# Sequence changes in a minibinder against the acyl-CoA thioesterase THEM4

Target, acyl-coenzyme A thioesterase THEM4: MESDEHRSRIESEAPQPRAVPASSVEPVPSQTVLEAVRAVEHPRCFVCNPENPDGLKLRFRVQADGSVVAFFPCRSVYQSYPATLHGGITSALLDAAMTNALFSIGIVAVTAELSVRFVAPVSLDRGAVVVGTIEKTSSHPLYYVRAELQQDRKTLARASAKFLVRDAV

Binder, starting design (86 residues): NIPPEVQAVIDDEVRKLIKKFKVKNVKREPPAFRFQNKDGKSYTLVAIILDAKDKKSGDRVRVASVLLLDADNKILRSREHISKLQ

Modelled complex:
Amino acid sequence: MESDEHRSRIESEAPQPRAVPASSVEPVPSQTVLEAVRAVEHPRCFVCNPENPDGLKLRFRVQADGSVVAFFPCRSVYQSYPATLHGGITSALLDAAMTNALFSIGIVAVTAELSVRFVAPVSLDRGAVVVGTIEKTSSHPLYYVRAELQQDRKTLARASAKFLVRDAV
Amino acid sequence: NIPPEVQAVIDDEVRKLIKKFKVKNVKREPPAFRFQNKDGKSYTLVAIILDAKDKKSGDRVRVASVLLLDADNKILRSREHISKLQ
């Protein structure tokens, strides 16, 4: 019960994410587009679809600045070293944030290259905020996307990636 | 704001989804559409989300549909999915 109560309390008290550079990508991100594309393209995604019973069940929301944000409760089952979130889980969260940023503008793509920098250990005693942002230089069919994982308004990991559109048209 | 021809495509798709997935008590979110250009050709992406109940079980469900329309608003591709909300 501690982990469930802790996770619930963390979710209700999650801090606002730090501001990231606004996306200038056209078209404008849409929550309806994000949810519809995710549902049809990722119907059992390990990270972002609640229909996967063994999954992480992150839900991404489009922000006013065009980024997408999700809250991750950082449960002890995801540890690597004691009290520390597994770097593989961090990487999966970052990749999903970037993928869902593309979903928000209707782009279905596959990761061509992913680079992750682990800035500091991610604590399991509180939740994390994961942010994805499409870089301004992105254009069809190659999209550059960034993501950050934050706790207490500090960036603890960041990623950049190249995505190739899978479904042209 | 939605062009009448695109609204007609949306309305027809909603009817098809209701029949295909056998749902009732349908509440649809405002649909999203956006124009896209690729290789000098215009396309419209349409995103539809319906919150409904399964006719048989009464379970709350969500139906999602994504359409890609050509310049004449003909459907080039569609994909849909139904999921439980519980």

## The binding site and the starting interface

The binder addressed a mostly hydrophobic surface of THEM4. Its centre was a helix presenting the target's V33, A36, V37 and V40, with the acidic residues E35 and E41 among them. Around it lay loops containing the target's P27 and V28, H140, and the stretch from R166 to V169.

The starting binder covered this surface with four β-strands. Its L45, A47, I49, A64 and V66 packed against the helix, while R62, R77 and R79 formed salt bridges with the target's acidic residues. R34 reached the P27 loop, and H81 sat over the target's A39, V40 and P43.

All structures and binding effects described here were computed; nothing was measured. Each trial was compared with the working design, meaning the best predicted binder up to that point.

## Trial 1: A47→G, V66→T, K74→R and R79→K

Within the binder, these four substitutions together were predicted to decrease affinity for the target greatly, so the working design stayed as it was. A47 had packed on the target's T32 and V33, and G47 made only slight contact there. T66 kept A36 and V37 but lost V40. K79 retained the salt bridges of R79 to E41 and D167, and residue 74 touched nothing in either form. The binder also shifted on the target. Lost hydrophobic contact probably contributed, but the four effects could not be separated.

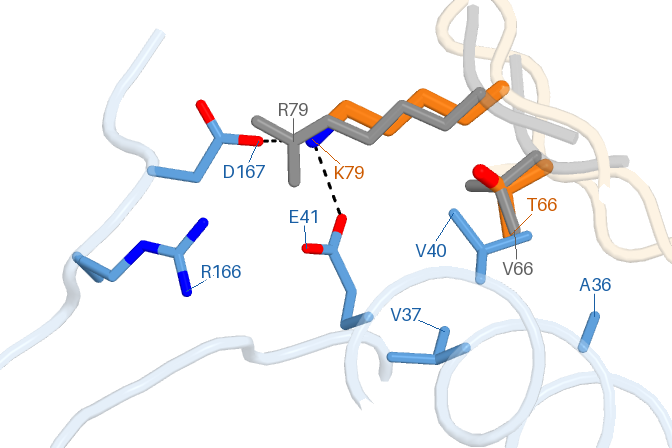
Close-up of R79→K and V66→T, with the old side chains in gray, the new ones in orange and the target's A36, V37, V40, E41, R166 and D167 in blue. These views use one predicted model apiece and draw its polar contacts as dashes; only those that persist from model to model count as bonds in the text.

## Trial 2: K38→E and R77→I

The variant carrying both substitutions was predicted to bind the target far less strongly than the working design, which was retained. K38, in a loop, had packed on the target's H140 and V169, and R77 had formed a salt bridge with D167. The variant could not be placed reliably on the target, so no new contacts can be described. Both changes removed positive charge near the acidic D167, a plausible reason for the loss, although neither was tested alone.

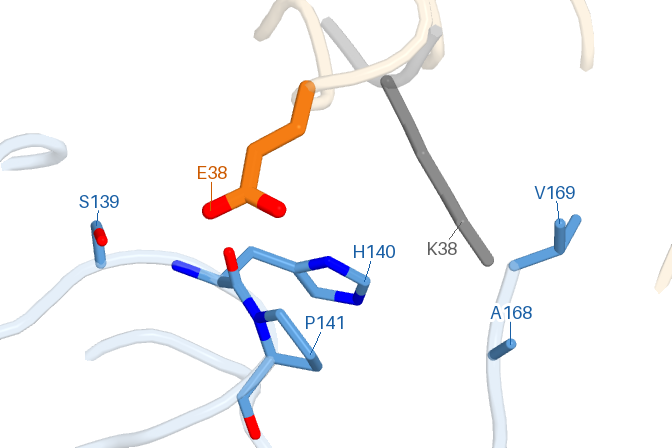
Close-up of K38→E, with the variant laid onto the earlier design's pose and the target's S139, H140, P141, A168 and V169 shown.

## Trial 3: R34→Q and Y43→R

Per the model, this pair probably improved affinity for the target, and both substitutions were carried forward. R34 had packed on the target's P27 and hydrogen-bonded to the backbone of V28. Q34 kept these contacts, also packed on V33 and I105, and added side-chain hydrogen bonds to the backbone of S104 and G106. Y43 had packed on V169, whereas R43 had no steady contact. The polar amide of Q34 may have suited the exposed loop backbone, but the pair was tested only together.

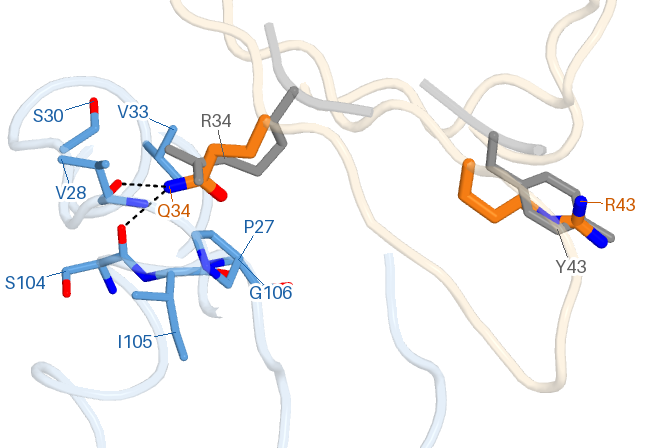
Close-up of R34→Q and Y43→R, with the target's P27, V28, S30, V33, S104, I105 and G106 shown.

## Trial 4: P31→A, Q34→R, Q36→R and K38→H

Within the binder, this set of substitutions was predicted to increase affinity for the target, and all four entered the working design. Position 34 thus returned to arginine, which now made no steady contact, so the hydrogen bonds of Q34 were lost. A31 packed on the target's T32, where P31 had touched nothing. H38 packed on and hydrogen-bonded to H140. The binder's unchanged F33 gained packing on P27, V33 and I105. These new contacts may have outweighed those lost, but the credit cannot be divided among the four.

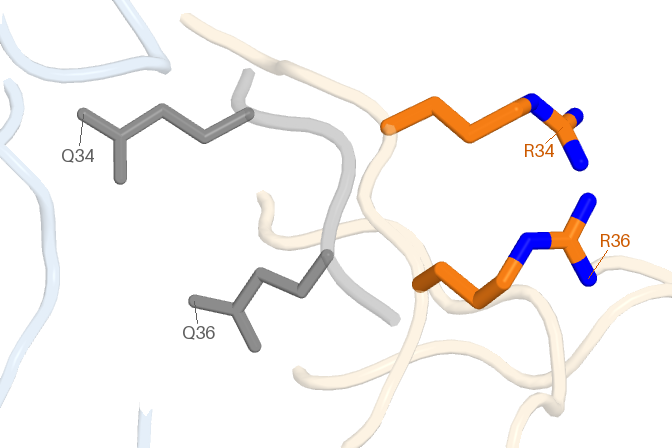
Close-up of Q34→R and Q36→R, with the old binder laid onto the new pose and no target residue close enough to be drawn.

## Trial 5: A31→F, I49→N, V66→Y and S78→D

The variant with these four substitutions was predicted to bind far less strongly than the working design, which was left unchanged. Before the change, I49 had packed on the target's E35 and A36, V66 on A36, V37, V40 and V169, and A31 on T32; S78 made only slight contact with V169. No dependable pose emerged for the variant. Placing the polar N49 against a largely hydrophobic surface was probably unfavourable, but the larger F31 and Y66 were also present.

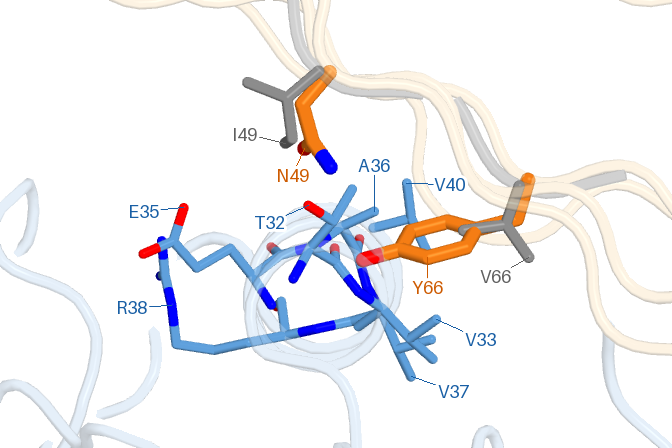
Close-up of V66→Y and I49→N, with the variant laid onto the earlier design's pose and the target's T32, V33, E35, A36, V37, R38 and V40 shown.

## Trial 6: L45→Y, A47→M, R62→Y and S83→E

Per the model, this combination probably lowered affinity for the target by a large margin, and none of it was kept. L45 had packed on the target's V33 and G106, A47 on T32 and V33, and S83 on E51, while R62 had held a salt bridge with E35. The new interface could not be resolved with confidence. Charge offers one possible reason: Y62 gave up the attraction to E35, and E83 brought a negative charge towards E51.

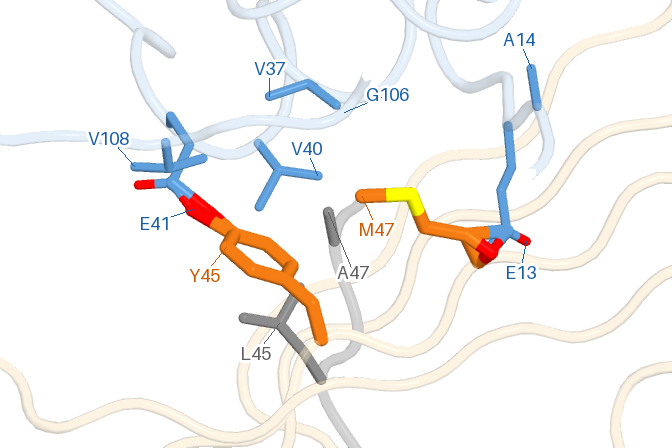
Close-up of L45→Y and A47→M, with the target's E13, A14, V37, V40, E41, G106 and V108 shown.

## Trial 7: I49→A

Within the binder, the I49→A substitution alone was predicted to decrease affinity for the target greatly, and I49 was retained. This residue, on the second strand, had packed on the target's E35 and A36. A49 made only slight contact with T32, the binder moved, and its neighbour L45 lost its packing on V33. The small alanine side chain was probably too short to fill the space that isoleucine had occupied.

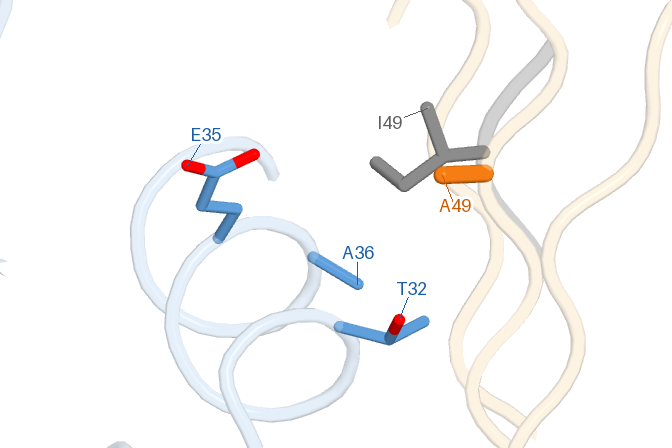
Close-up of I49→A, with the target's T32, E35 and A36 shown.

## Trial 8: R79→V and K84→E

The variant with both substitutions was predicted to bind the target much less strongly than the working design, which was kept. R79 had packed on the target's V40 and V169 and formed a salt bridge with E41, despite lying close to the like-charged R166. V79 kept only the packing on V40. Residue 84 made no steady contact before or after. Loss of the positive charge opposite E41 was the likelier cause, though K84→E was not excluded.

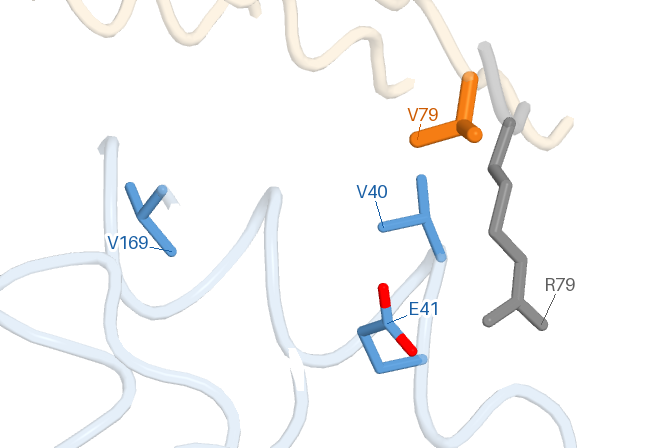
Close-up of R79→V, with the target's V40, E41 and V169 shown.

## Trial 9: R79→F

Per the model, R79→F on its own probably lowered affinity for the target by a large margin, so R79 remained. F79 still packed on the target's V40, but the salt bridge with E41 and the packing on V169 were gone. A large aromatic side chain evidently did not compensate in the prediction, which suggests that positive charge mattered more here than hydrophobic bulk.

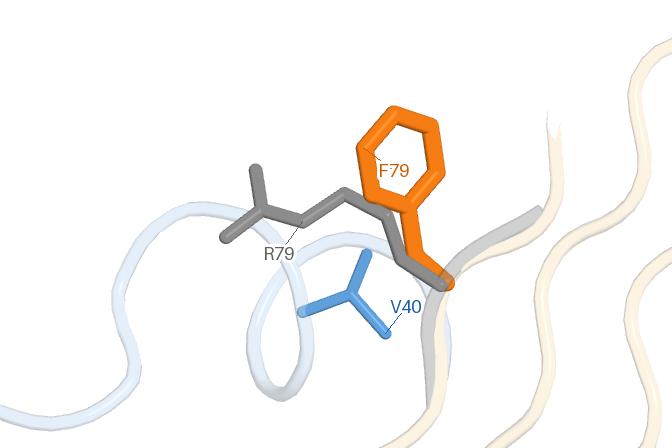
Close-up of R79→F, with the old binder laid onto the new pose and the target's V40 shown.

## Trial 10: F33→A, I49→K, S78→K and H81→F

Within the binder, these four substitutions were predicted to decrease affinity for the target greatly, and the working design stood. F33 had packed on the target's P27, V33 and I105, I49 on E35 and A36, and H81 on A39, V40 and P43; S78 had only grazed V169. The variant gave no trustworthy pose. Losing the aromatic ring of F33 and the hydrophobic side chain of I49 probably hurt, but their shares remain unknown.

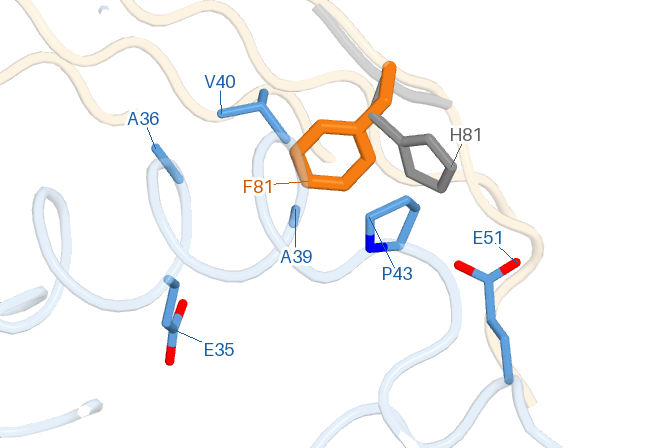
Close-up of H81→F, with the variant laid onto the earlier design's pose and the target's E35, A36, A39, V40, P43 and E51 shown.

## Trial 11: E29→Y and A47→L

The variant carrying this pair was predicted to bind far less strongly than the working design, and neither substitution was adopted. E29 had lain near the target's E35, a like-charge proximity that Y29 would remove. A47 had packed on T32 and V33. The model did not settle on a pose. Any benefit from removing the repulsion was evidently not enough; the bulkier L47 may have been difficult to accommodate, although Y29 could also have contributed.

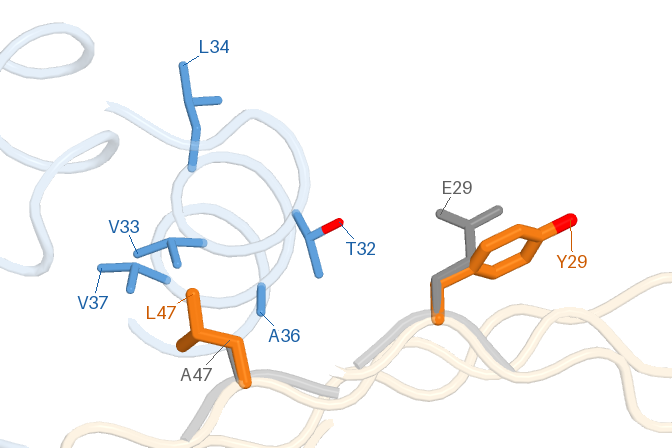
Close-up of A47→L and E29→Y, with the variant laid onto the earlier design's pose and the target's T32, V33, L34, A36 and V37 shown.

## Trial 12: R34→A and R79→K

Per the model, this pair probably left affinity for the target about the same, and the working design was not replaced. Neither R34 nor A34 made steady contact. K79 preserved the salt bridge with the target's E41 and the packing on V40, but lost the contact with V169. The retained positive charge probably explains why this change at position 79 was tolerated.

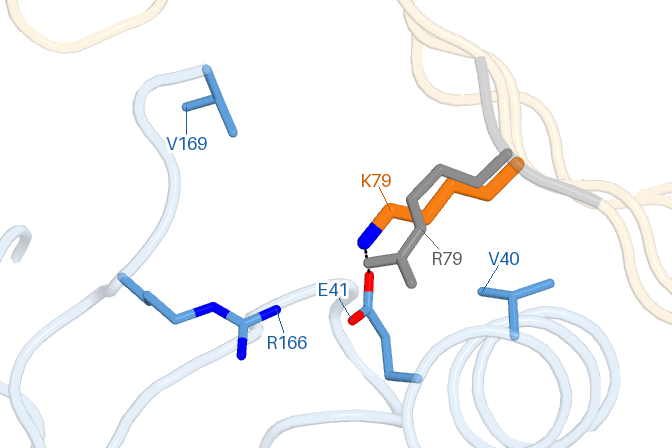
Close-up of R79→K, with the target's V40, E41, R166 and V169 shown.

## Trial 13: E29→D, I49→V, R79→I and K84→E

Within the binder, this group of substitutions was predicted to decrease affinity for the target greatly, and it was not carried forward. D29 kept the negative charge of E29 near the target's E35, and V49 was slightly smaller than the isoleucine that had packed on E35 and A36. I79 could not replace the salt bridge of R79 with E41, while K84 had touched nothing. No reliable pose was obtained. The lost charge at position 79 is a likely contributor, but not an isolated one.

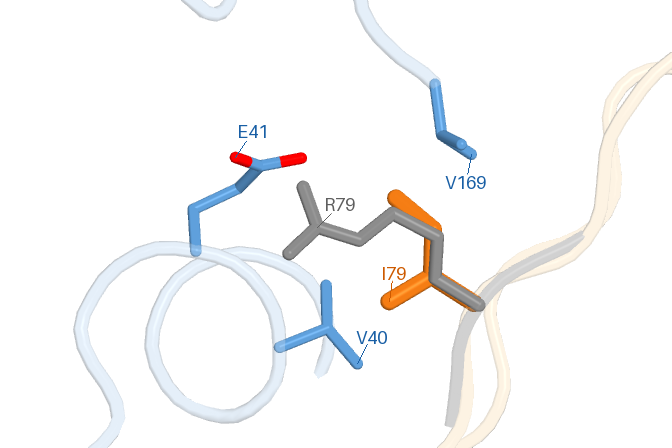
Close-up of R79→I, with the variant laid onto the earlier design's pose and the target's V40, E41 and V169 shown.

## Trial 14: L45→M

The L45→M variant was predicted to bind the target about as strongly as the working design, which kept its leucine. L45 had packed on the target's V33 and G106, whereas M45 packed on V169 instead. One hydrophobic contact was thus exchanged for another, which may be why little changed.

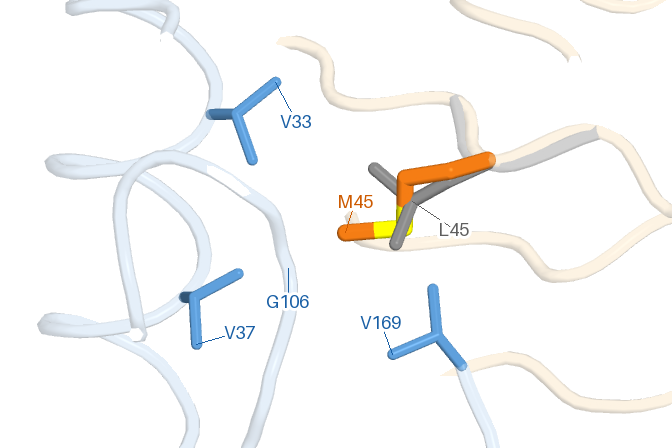
Close-up of L45→M, with the old binder laid onto the new pose and the target's V33, V37, G106 and V169 shown.

## Trial 15: A47→G

Per the model, A47→G alone probably improved affinity for the target, and G47 entered the working design. The direct packing of A47 on the target's T32 and V33 shrank to slight contact, and the binder's R62 lost its salt bridge with E35. Elsewhere, F33 gained packing on V28 and F35 on P27, and the backbone of R36 hydrogen-bonded to that of V25. The smaller residue may have let the first strand settle more closely, though the contacts do not prove this.

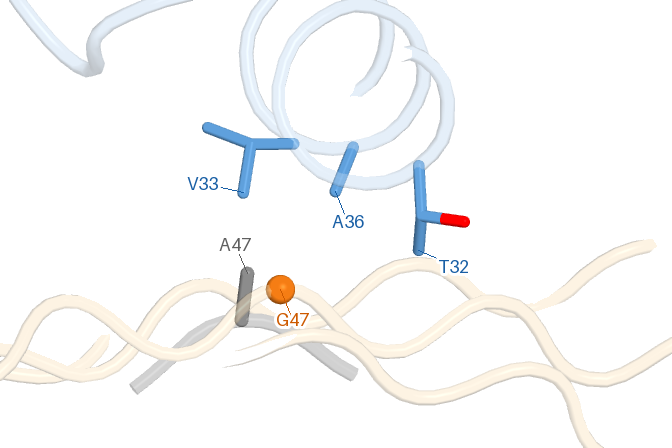
Close-up of A47→G, with the target's T32, V33 and A36 shown.

## The final design

The design from Trial 15 was the best overall, and its predicted binding was far stronger than that of the starting binder. It differed by P31→A, Q36→R, K38→H, Y43→R and A47→G.

Final design: NIPPEVQAVIDDEVRKLIKKFKVKNVKREPAAFRFRNHDGKSRTLVGIILDAKDKKSGDRVRVASVLLLDADNKILRSREHISKLQ

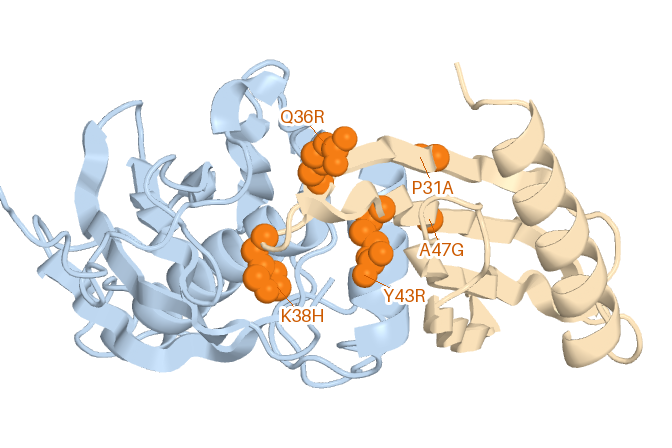
The whole final complex, with the target in pale blue, the binder in pale orange and the side chains that differ from the start as orange spheres.

## What this target wants from a binder

The predictions favoured a hydrophobic face against the target's central helix, bordered by well-placed positive charge. Position 49 needed isoleucine: alanine alone was costly, and valine, asparagine and lysine all appeared in failed combinations. Position 45 accepted leucine or methionine, while tyrosine was tested only within a failed group. V66 was best left alone, since threonine and tyrosine both occurred in poor variants, though never by themselves.

Position 79 needed a positive charge facing the target's E41. Lysine was tolerated in Trial 12, whereas phenylalanine alone was strongly unfavourable, and valine and isoleucine failed in company. Position 47 favoured a very small residue. Glycine helped in the later background, despite its presence in the failed first group, and leucine and methionine fared badly alongside other changes.

On the first strand, F33 supplied aromatic packing against the target's P27, V28, V33 and I105, and its replacement by alanine belonged to a failed set. Position 34 was permissive, with arginine, glutamine and alanine all found in acceptable designs. H38 suited the target's H140, but its separate contribution was not established. Glutamate at 38 or 83, and loss of the positive charge at 77, are best avoided as a precaution, because each was seen only in a failed combination.